A tryptophan flanked by positively charged side chains marked this site on a ubiquitin-like domain-containing protein from Lactobacillaceae. Beside it ran a strand, and beyond that lay a helical stretch bearing leucines, glutamines and an arginine.

The target sequence, possibly one domain of the protein: MIVEERWIRLELIYQKQSLDLKIRRQMTVAQLDQRLKPLLRQQFGIQTAFQLRLWQRSQKFEGSIGDLAIGDGERLIVELVAN

The starting binder, an antibody Fv: VH: QVQLPESGPRLVKPSETLSLTCSVSGESINSDDSIWTWIRQHPGKGLEWIGNIYYDGSAKYSPSLKTRLTISIDTSKNQFYLRLNSATAADTAVYYCARFEIDFEVLGEFVITDVVWGQGTTVTVSS VL: DIVMTQSPLSLPVTPGEPASISCRSSQSLLGRNGLNYLDWYLQKPGQSPQLLIYLASDRASGVPDRFSGSGSGTYFTLKISRVEAEDVGVYYCMQGLQGSPTFGQGTKVEIK

Predicted starting complex, target first:
């Protein structure tokens, strides 16, 4: 009976490019970062360190995704990390 | 907690149909995050994937078995099934059902991050 | 079919020592999404198999960090940094690329 949203649909944005993702809420941000490395290289040409930030939210994108107060259609900005 | 007991006849005569049921508990089989799978293990041998089925009834079969093999699903009973026609002694094995859990999907490719196995059932094909 | 070849097929170990198992595929396991579709399973004596590693290098839930996976394309390695008695059993690699999954022959790990 307890509602558990198994999936969350997110949009990754890098400059003017975007990619839709469907992920499980049990995933951590650390796991997502790891899995996104080859994807971002292949799809966006990113070969350096990056971080993810929620679009127009002051909430940090960290920890367990299931503990974040985010829903379907949230946008994640891919930012390259200097140095 | 998902559990997947296998059931069916433990002795099958040559040329008859090997039929097994996987009864799913702890979760609905009618879900888009799971691939319902049959795997077998011959005596003293390794694992062999037999086939799988998605909740919508779409199935895939091992090329070596596909001419004799049917996998089906009944979402109302929360069960999926294995039928292997024209059994021979070479089909003697422990048969497992398994749930492959989809955690991630991108570019049409699933990422499987967890697998729950049944306890296995031994089927002997013998006169 | 993608053929999966494991080496060694038998691996006697002393507790506390490292262990390494290799798996080679007849074709690349790199998916269109840039991920390697290679899993490792352990079947302990008398038990059903259990997932250890997925996507070549990610540990399944509850798997101790002494297990690590690496590799890409056609060659993959499972390492156990310090073998414990509970690690005995048969290890299998499996390719999970779109299509028909296939397993390696298995590597039997036992205490010598």
């Amino acid at each position: 009976m307890i509602v558990e949203e198994r999936w969350i649909r997110l949009e990754l944005i890098y400059q003017k490019q975007s990619l839709d993702l469907k992920i499980r809420r049990q995933m951590t941000v650390a796991q997502l970062d790891q899995r996104l490395k080859p994807l971002l290289r292949q799809q966006f040409g990113i070969q350096t360190a990056f971080q993810l930030r929620l679009w127009q939210r002051s909430q940090k994108f960290e920890g367990s995704i299931g503990d974040l107060a985010i829903g379907d259609g949230e946008r994640l900005i891919v930012e390259l990390v200097a140095n | 907690q998902v559990q997947l007991p296998e059931s069916g006849p433990r002795l099958v005569k040559p040329s008859e149909t090997l039929s097994l049921t996987c009864s799913v508990s702890g979760e609905s089989i009618n879900s888009d995050d799971s691939i319902w799978t049959w795997i077998r293990q011959h005596p003293g041998k390794g694992l062999e994937w037999i086939g799988n089925i998605y909740y919508d009834g779409s199935a895939k079969y091992s090329p070596s078995l596909k001419t004799r093999l049917t996998i089906s699903i009944d979402t109302s009973k929360n069960q999926f099934y294995l039928r292997l026609n024209s059994a021979t002694a070479a089909d003697t094995a422990v048969y497992y059902c398994a749930r492959f859990e989809i955690d991630f999907e991108v570019l049409g490719e699933f990422v499987i991050t967890d697998v729950v196995w049944g306890q296995g059932t031994t089927v002997t094909v013998s006169s | 079919d993608i053929v999966m070849t494991q080496s060694p097929l038998s691996l006697p170990v002393t507790p506390g020592e490292p262990a390494s198992i290799s798996c080679r595929s007849s074709q690349s396991l790199l998916g269109r999404n840039g991920l390697n579709y290679l899993d490792w399973y352990l079947q302990k004596p008398g038990q059903s198999p259990q997932l250890l590693i997925y996507l070549a290098s990610d540990r399944a839930s509850g798997v101790p960090d002494r297990f690590s996976g690496s590799g890409s394309g056609t060659y993959f390695t499972l390492k156990i940094s310090r073998v414990e008695a509970e690690d005995v059993g048969v290890y299998y690699c499996m390719q999970g690329l779109q299509g028909s999954p296939t397993f390696g022959q298995g590597t039997k790990v036992e205490i010598k």

Nothing was measured in a laboratory: both the structures and the effect of each swap were computed. Numbering is sequential along each chain; binder residues carry the label VH or VL, and unlabelled residues are the target's.

At the outset, VH CDR-H3 lay along the strand, with VH Glu105 bonded backbone to backbone with Lys22. VH Asp33, VH Glu101 and VH Asp103 formed salt bridges to the target's arginines. Each step was compared with the best design so far, called the working design.

The first step, VH L107I in CDR-H3, ranked about the same and was dropped. The leucine had only grazed Leu19, whereas the isoleucine rested against it and formed a backbone hydrogen bond with Asp20. VH Val106 lost Leu19, however, which may have offset the gain.

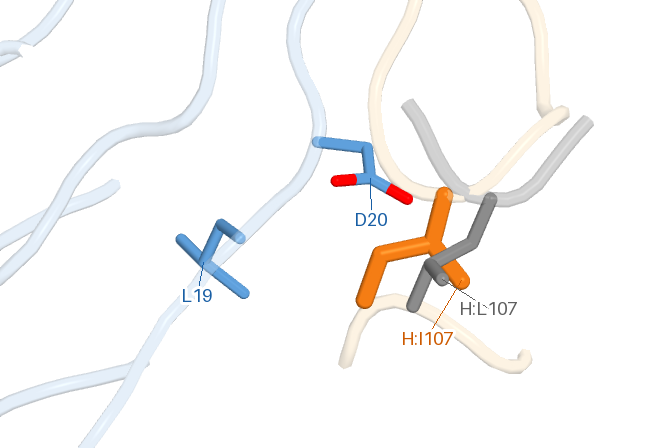
VH L107I near Leu19 and Asp20, with the old binder laid onto the new pose, the old side chain gray, the new one orange and target residues blue. The close-ups each come from a single predicted structure, whose polar contacts are dashed; a bond that most other predictions lack is treated as absent in the text.

With VH S34Y and VH D103E, predicted binding was stronger, and both swaps entered the working design. The glutamate kept the aspartate's salt bridge to Arg35 and added contact with Met27 and a backbone hydrogen bond with Arg24. Its extra methylene plausibly supplied useful reach. VH position 34, in CDR-H1, had no lasting target contact before or after, though an indirect contribution remained possible.

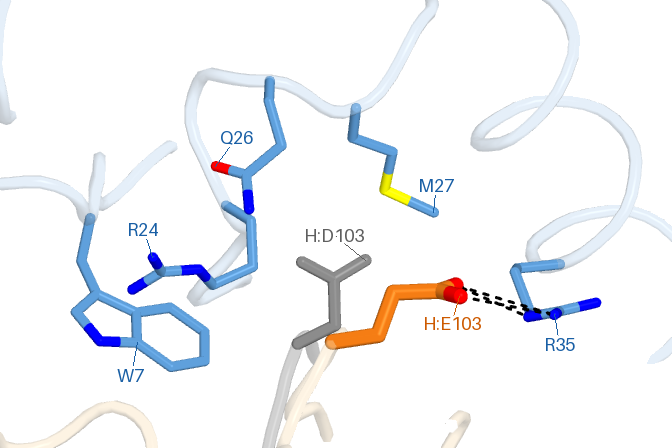
VH D103E with Trp7, Arg24, Met27 and Arg35.

Pairing VH S31L with VH L107I left the ranking essentially unchanged, and neither was kept. VH position 31 lost its faint contact with Arg6, while VH Ile107 held Leu19 but gave up the leucine's contact with Gln43.

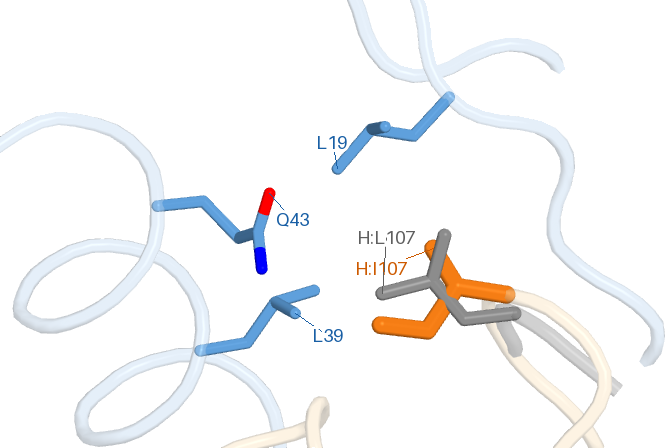
VH L107I beside Leu19, Leu39 and Gln43.

VH F104V, in CDR-H3, was predicted to destabilize the complex and was discarded. The phenylalanine had nestled among Leu21, Ile23, Met27, Leu32 and Arg35; valine reached only Ile23 and Met27. The small branched side chain probably left this largely nonpolar hollow underfilled.

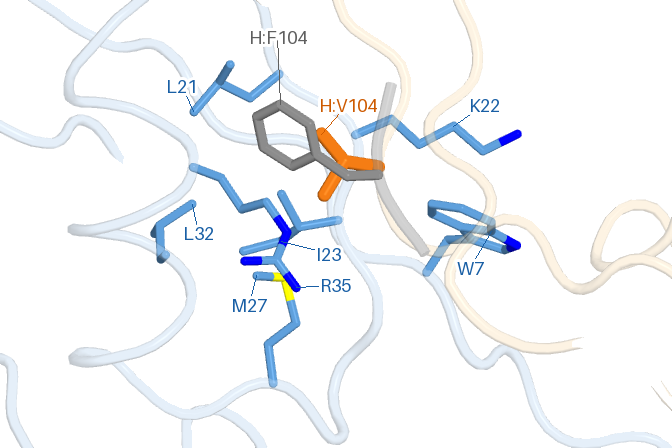
VH F104V among Leu21, Ile23, Met27, Leu32 and Arg35.

The next step combined VH A59T, F104E, E105I and I112F, and it ranked worse. VH Glu104 abandoned the hollow for a salt bridge with Lys22, while VH Asp32 lost its own bridge to that lysine. VH Ile105 kept the backbone bond and picked up Met27 and Arg35, and the other two positions stayed off the target. Losing the ring was a likely cost, though not one isolated here. The working design stood.

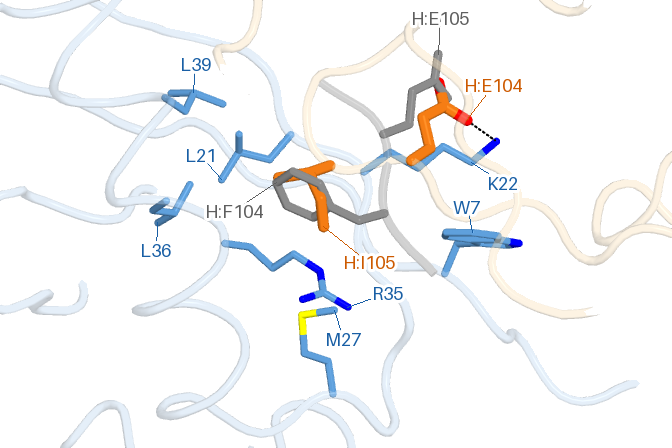
VH F104E and VH E105I with Leu21, Lys22, Met27 and Arg35.

Predicted binding with VH Y54D and VL L55Y was weaker, so both were left behind. In CDR-H2, the aspartate lost the tyrosine's glancing contact with Lys22 and made no salt bridge in return. In CDR-L2, the new tyrosine only brushed Arg35, against which the leucine had sat closely. Either swap could have been responsible.

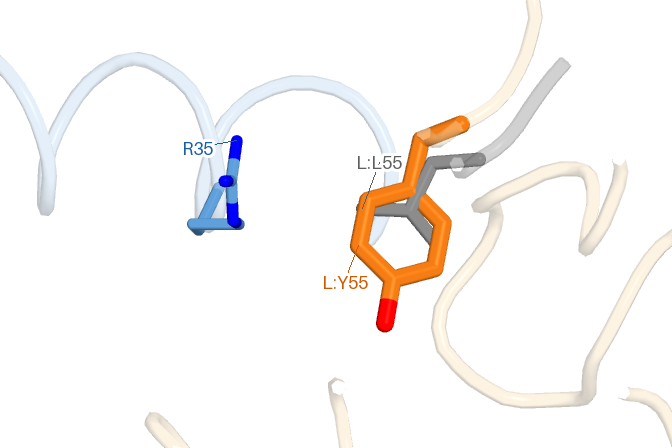
VL L55Y next to Arg35.

VH E103Y together with VL G34N ranked far worse and was rejected. The binder could not be placed reliably, so there were no new contacts to interpret. The tyrosine removed a charge that had paired with Arg35, and the asparagine may have crowded a spot where the CDR-L1 glycine had skimmed Pro38, Leu39 and Gln42.

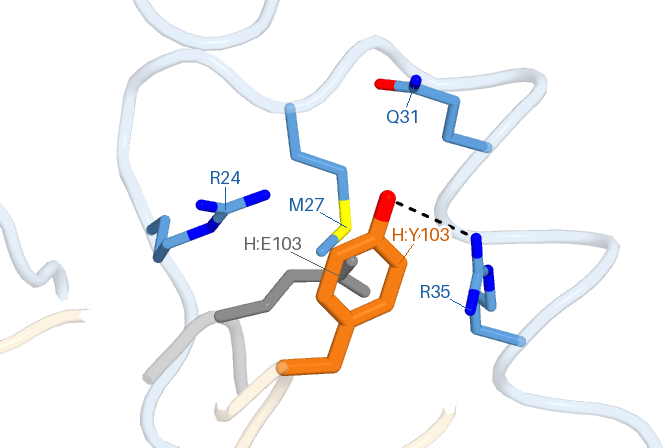
VH E103Y with Arg24, Met27, Gln31 and Arg35.

On its own, VH F104Y made no appreciable difference to predicted binding, and phenylalanine stayed. Tyrosine preserved the contacts with Ile23, Met27, Leu32 and Arg35, missing only Leu21. Set beside the valine result, this suggested that the hollow favored a six-membered aromatic ring and could tolerate a hydroxyl.

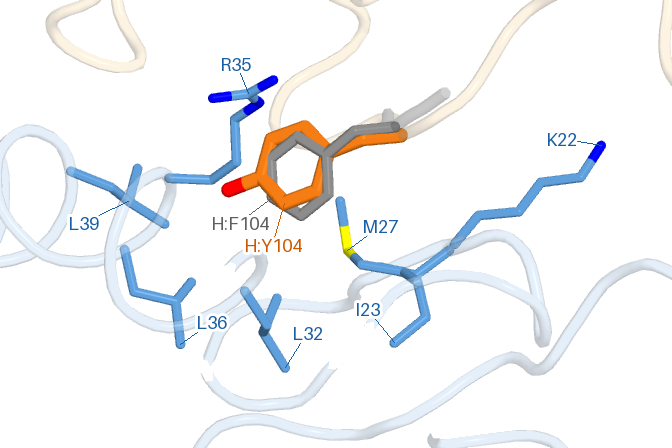
VH F104Y among Ile23, Met27, Leu32 and Arg35.

VH S31L and VL L35Y were predicted to stabilize the complex greatly, and both were carried forward. The CDR-L1 tyrosine retained the old leucine's contact with Pro38, leaned against Arg35 and hydrogen-bonded to that arginine's backbone. Tyrosine suits such a surface because it offers both a flat face and a polar tip. VH Leu31 settled against Arg6, which the serine had merely grazed. Its earlier neutral showing alongside VH L107I pointed toward the tyrosine as the larger contributor, but neither swap was tested alone.

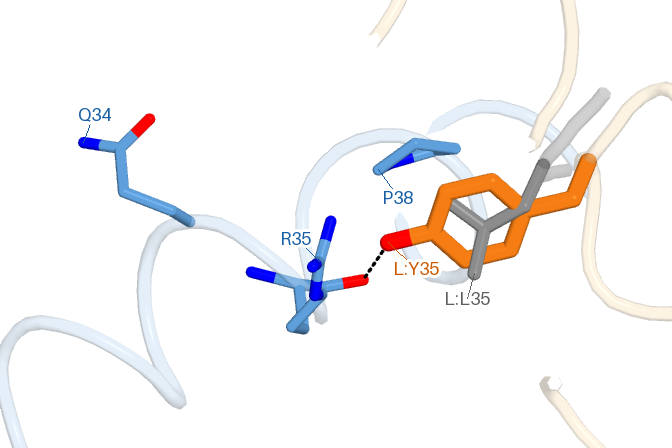
VL L35Y beside Gln34, Arg35 and Pro38.

Trimming a CDR-H3 side chain with VH I102V left the ranking level, and the swap was not adopted. Valine, like isoleucine, lay against Trp7 and bonded to Arg24 through its backbone, so the extra carbon appeared dispensable.

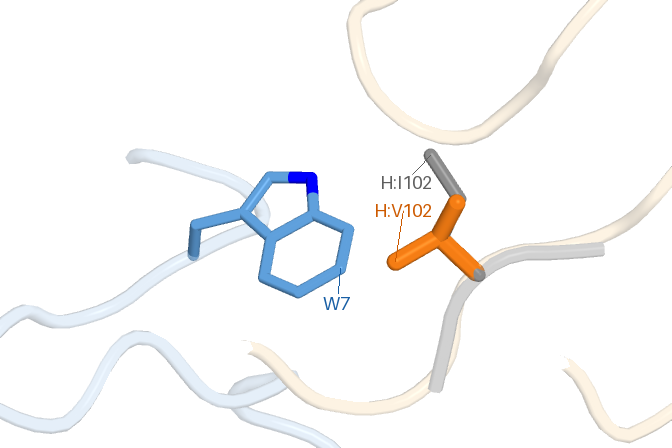
VH I102V next to Trp7.

VH L107A also ranked about the same and was set aside. Alanine surrendered the contacts with Leu19 and Gln43 but gained the backbone hydrogen bond with Asp20. Main-chain pairing may have compensated for the missing bulk.

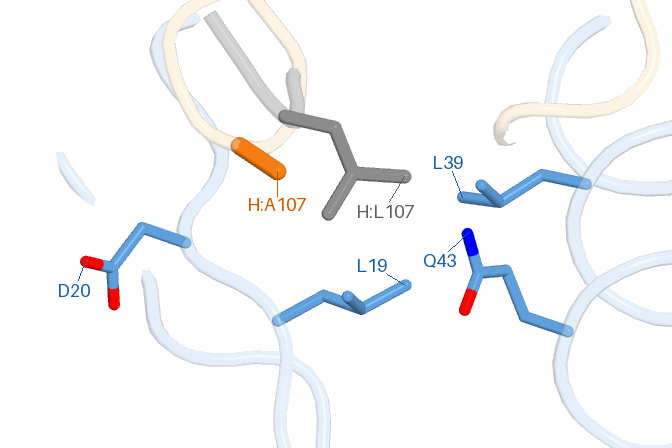
VH L107A with Leu19, Asp20, Leu39 and Gln43.

At the neighbouring position, VH V106L strengthened predicted binding and joined the working design. Leucine kept Leu39 but lost Leu21, so its own contacts did not explain the gain. On either side, however, VH Glu105 acquired a salt bridge with Lys22 and VH Leu107 a backbone bond with Asp20. The longer side chain may have seated the loop better along the strand.

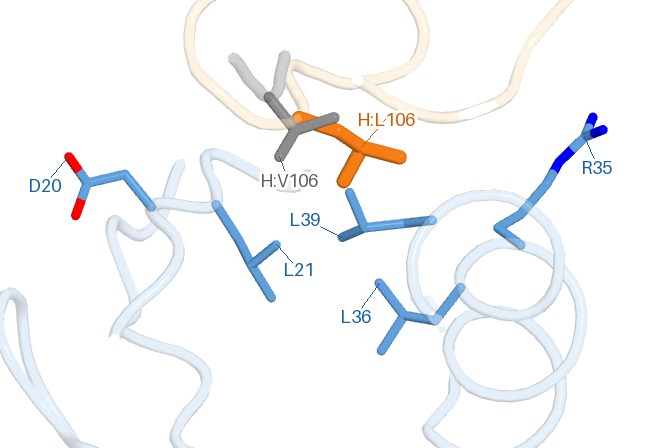
VH V106L near Asp20, Leu21, Leu36 and Leu39.

A step joining VH E101H and F104W with VL G34E and Y35D ranked far worse, yielded no trustworthy arrangement of the complex and was dropped. It removed an acid that had bridged to Arg24 and the tyrosine that had engaged Arg35 and Pro38. It also added bulk at the hollow and beside the helix, and these possible costs could not be separated.

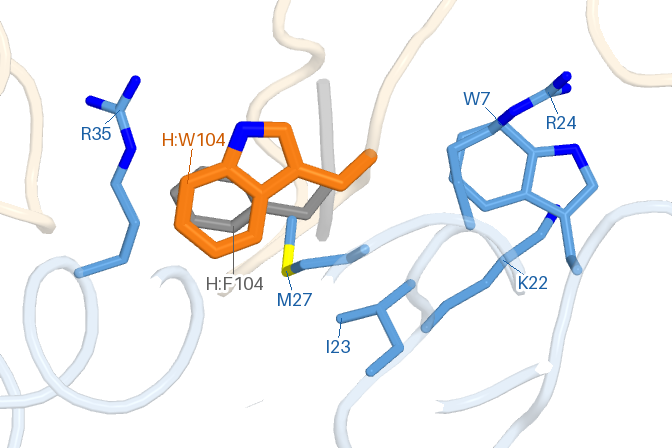
VH F104W with Trp7, Ile23, Met27 and Arg35.

When VH I102M, E105Q and L106W were combined with VL G34I, predicted binding was far weaker, and none was retained. The binding geometry was again uncertain. Glutamine lacked the charge that had paired with Lys22, and methionine altered the side chain facing Trp7. Tryptophan against Leu39, or isoleucine near Pro38, may have been too large.

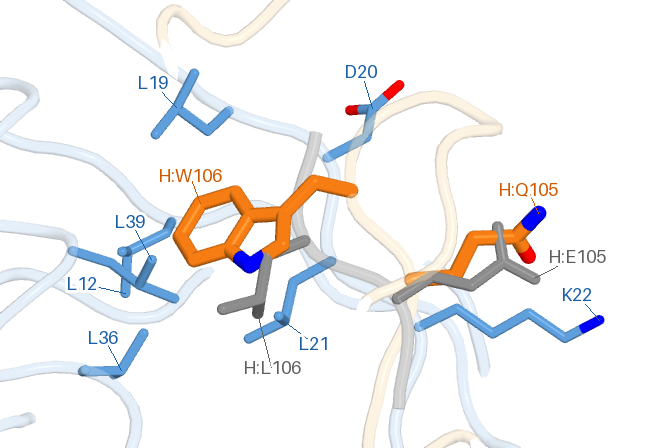
VH L106W and VH E105Q with Leu19, Leu21, Lys22 and Leu39.

VH S58N had no evident effect on the ranking and was not kept. Neither serine nor asparagine made persistent contact with the target from this CDR-H2 position.

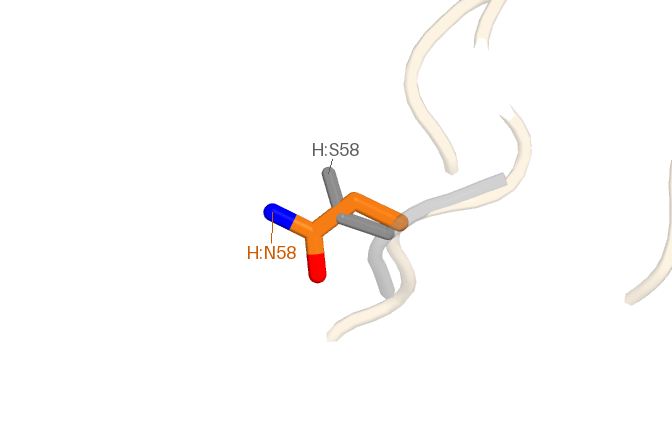
VH S58N, with no target residue near enough to be drawn.

The pair VH E105I and VL Y35K was predicted to destabilize the complex severely, leaving the working design as it was. No dependable placement emerged. Isoleucine could not form the salt bridge to Lys22, and lysine replaced the ring on Pro38 with a positive charge near Arg35. Repulsion there was plausible, but unproven.

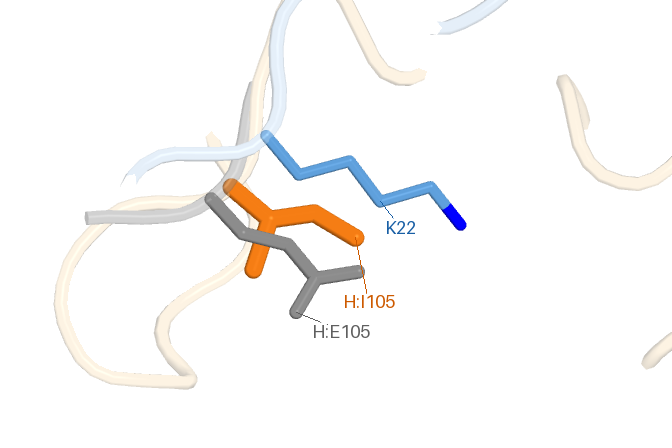
VH E105I beside Lys22.

VH L107I and F110Y, made with VL G31A and G96N, ranked better, and all four were adopted. The isoleucine kept Leu19, Leu39 and the backbone bond with Asp20, while releasing Gln43. VL Ala31 skimmed Gln42 as the glycine had, the other two positions made no stable target contact, and VH Glu105 lost its salt bridge. The contacts did not account for the improvement.

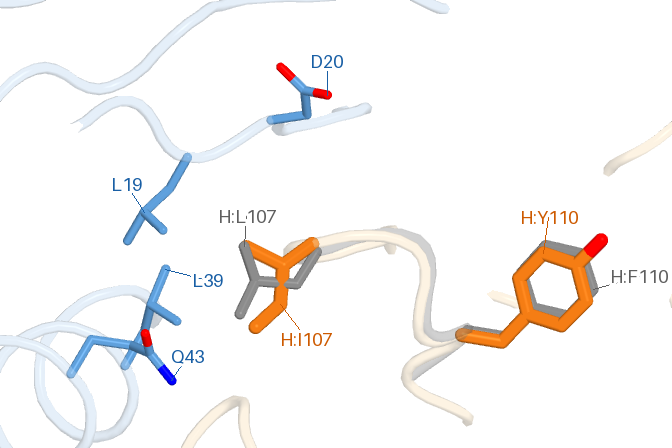
VH L107I and VH F110Y with Leu19, Asp20, Leu39 and Gln43.

With VH D33Q and VH F104W, predicted binding became far weaker, and both were discarded. The CDR-H1 glutamine still touched Arg6, Trp7 and Arg24, but the aspartate's salt bridges to the arginines were gone, as was the bridge from VH Asp32 to Lys22. Tryptophan met the same partners as phenylalanine: Ile23, Met27 and Arg35. Lost charge pairing seemed the likelier cause, although strain from the larger ring could not be excluded.

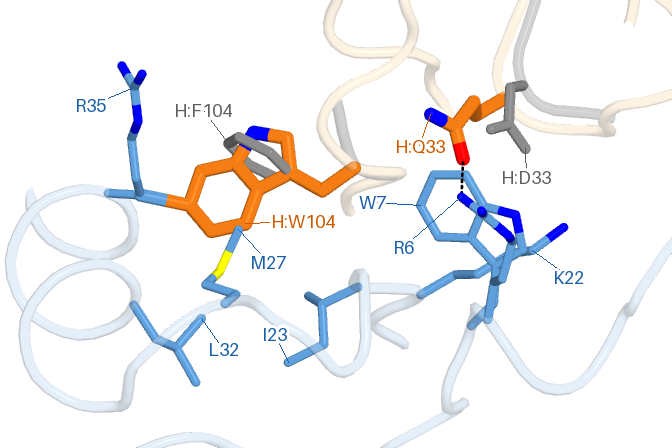
VH F104W and VH D33Q with Arg6, Trp7, Ile23, Met27 and Arg35.

The best design overall carried VH S31L, S34Y, D103E, V106L, L107I and F110Y, with VL G31A, L35Y and G96N. It ranked far better than the start, and its interface was predicted with confidence.

Its sequence: VH: QVQLPESGPRLVKPSETLSLTCSVSGESINLDDYIWTWIRQHPGKGLEWIGNIYYDGSAKYSPSLKTRLTISIDTSKNQFYLRLNSATAADTAVYYCARFEIEFELIGEYVITDVVWGQGTTVTVSS VL: DIVMTQSPLSLPVTPGEPASISCRSSQSLLARNGYNYLDWYLQKPGQSPQLLIYLASDRASGVPDRFSGSGSGTYFTLKISRVEAEDVGVYYCMQNLQGSPTFGQGTKVEIK

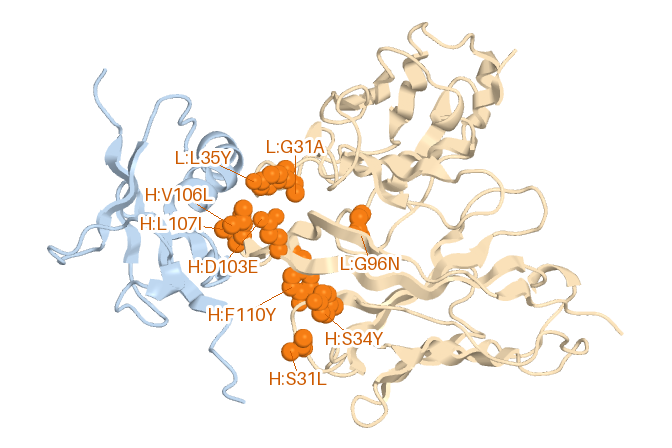
The whole final complex, with the target pale blue, the binder pale orange and side chains that differ from the start as orange spheres.

The predictions favored a binder that met this target's positive charges with acids: VH Asp32 at Lys22, VH Asp33 at Arg6 and Arg24, VH Glu101 at Arg24, and VH Glu103 with VL Asp58 at Arg35. They favored a CDR-H3 whose backbone paired with Asp20 and Lys22, presenting phenylalanine or tyrosine at VH 104 to the hollow and leucine at VH 106 to Leu39. The largest gain included a tyrosine at VL 35, set against the helix. VH 102 and VH 107 tolerated smaller aliphatic side chains.

The clearest thing to avoid was shrinking VH 104 to valine. On the less certain evidence of combined swaps, the predictions also disfavored glutamate or tryptophan there, removing the acids that faced the arginines, placing a charge at VL 35, and enlarging the glycine at VL 34.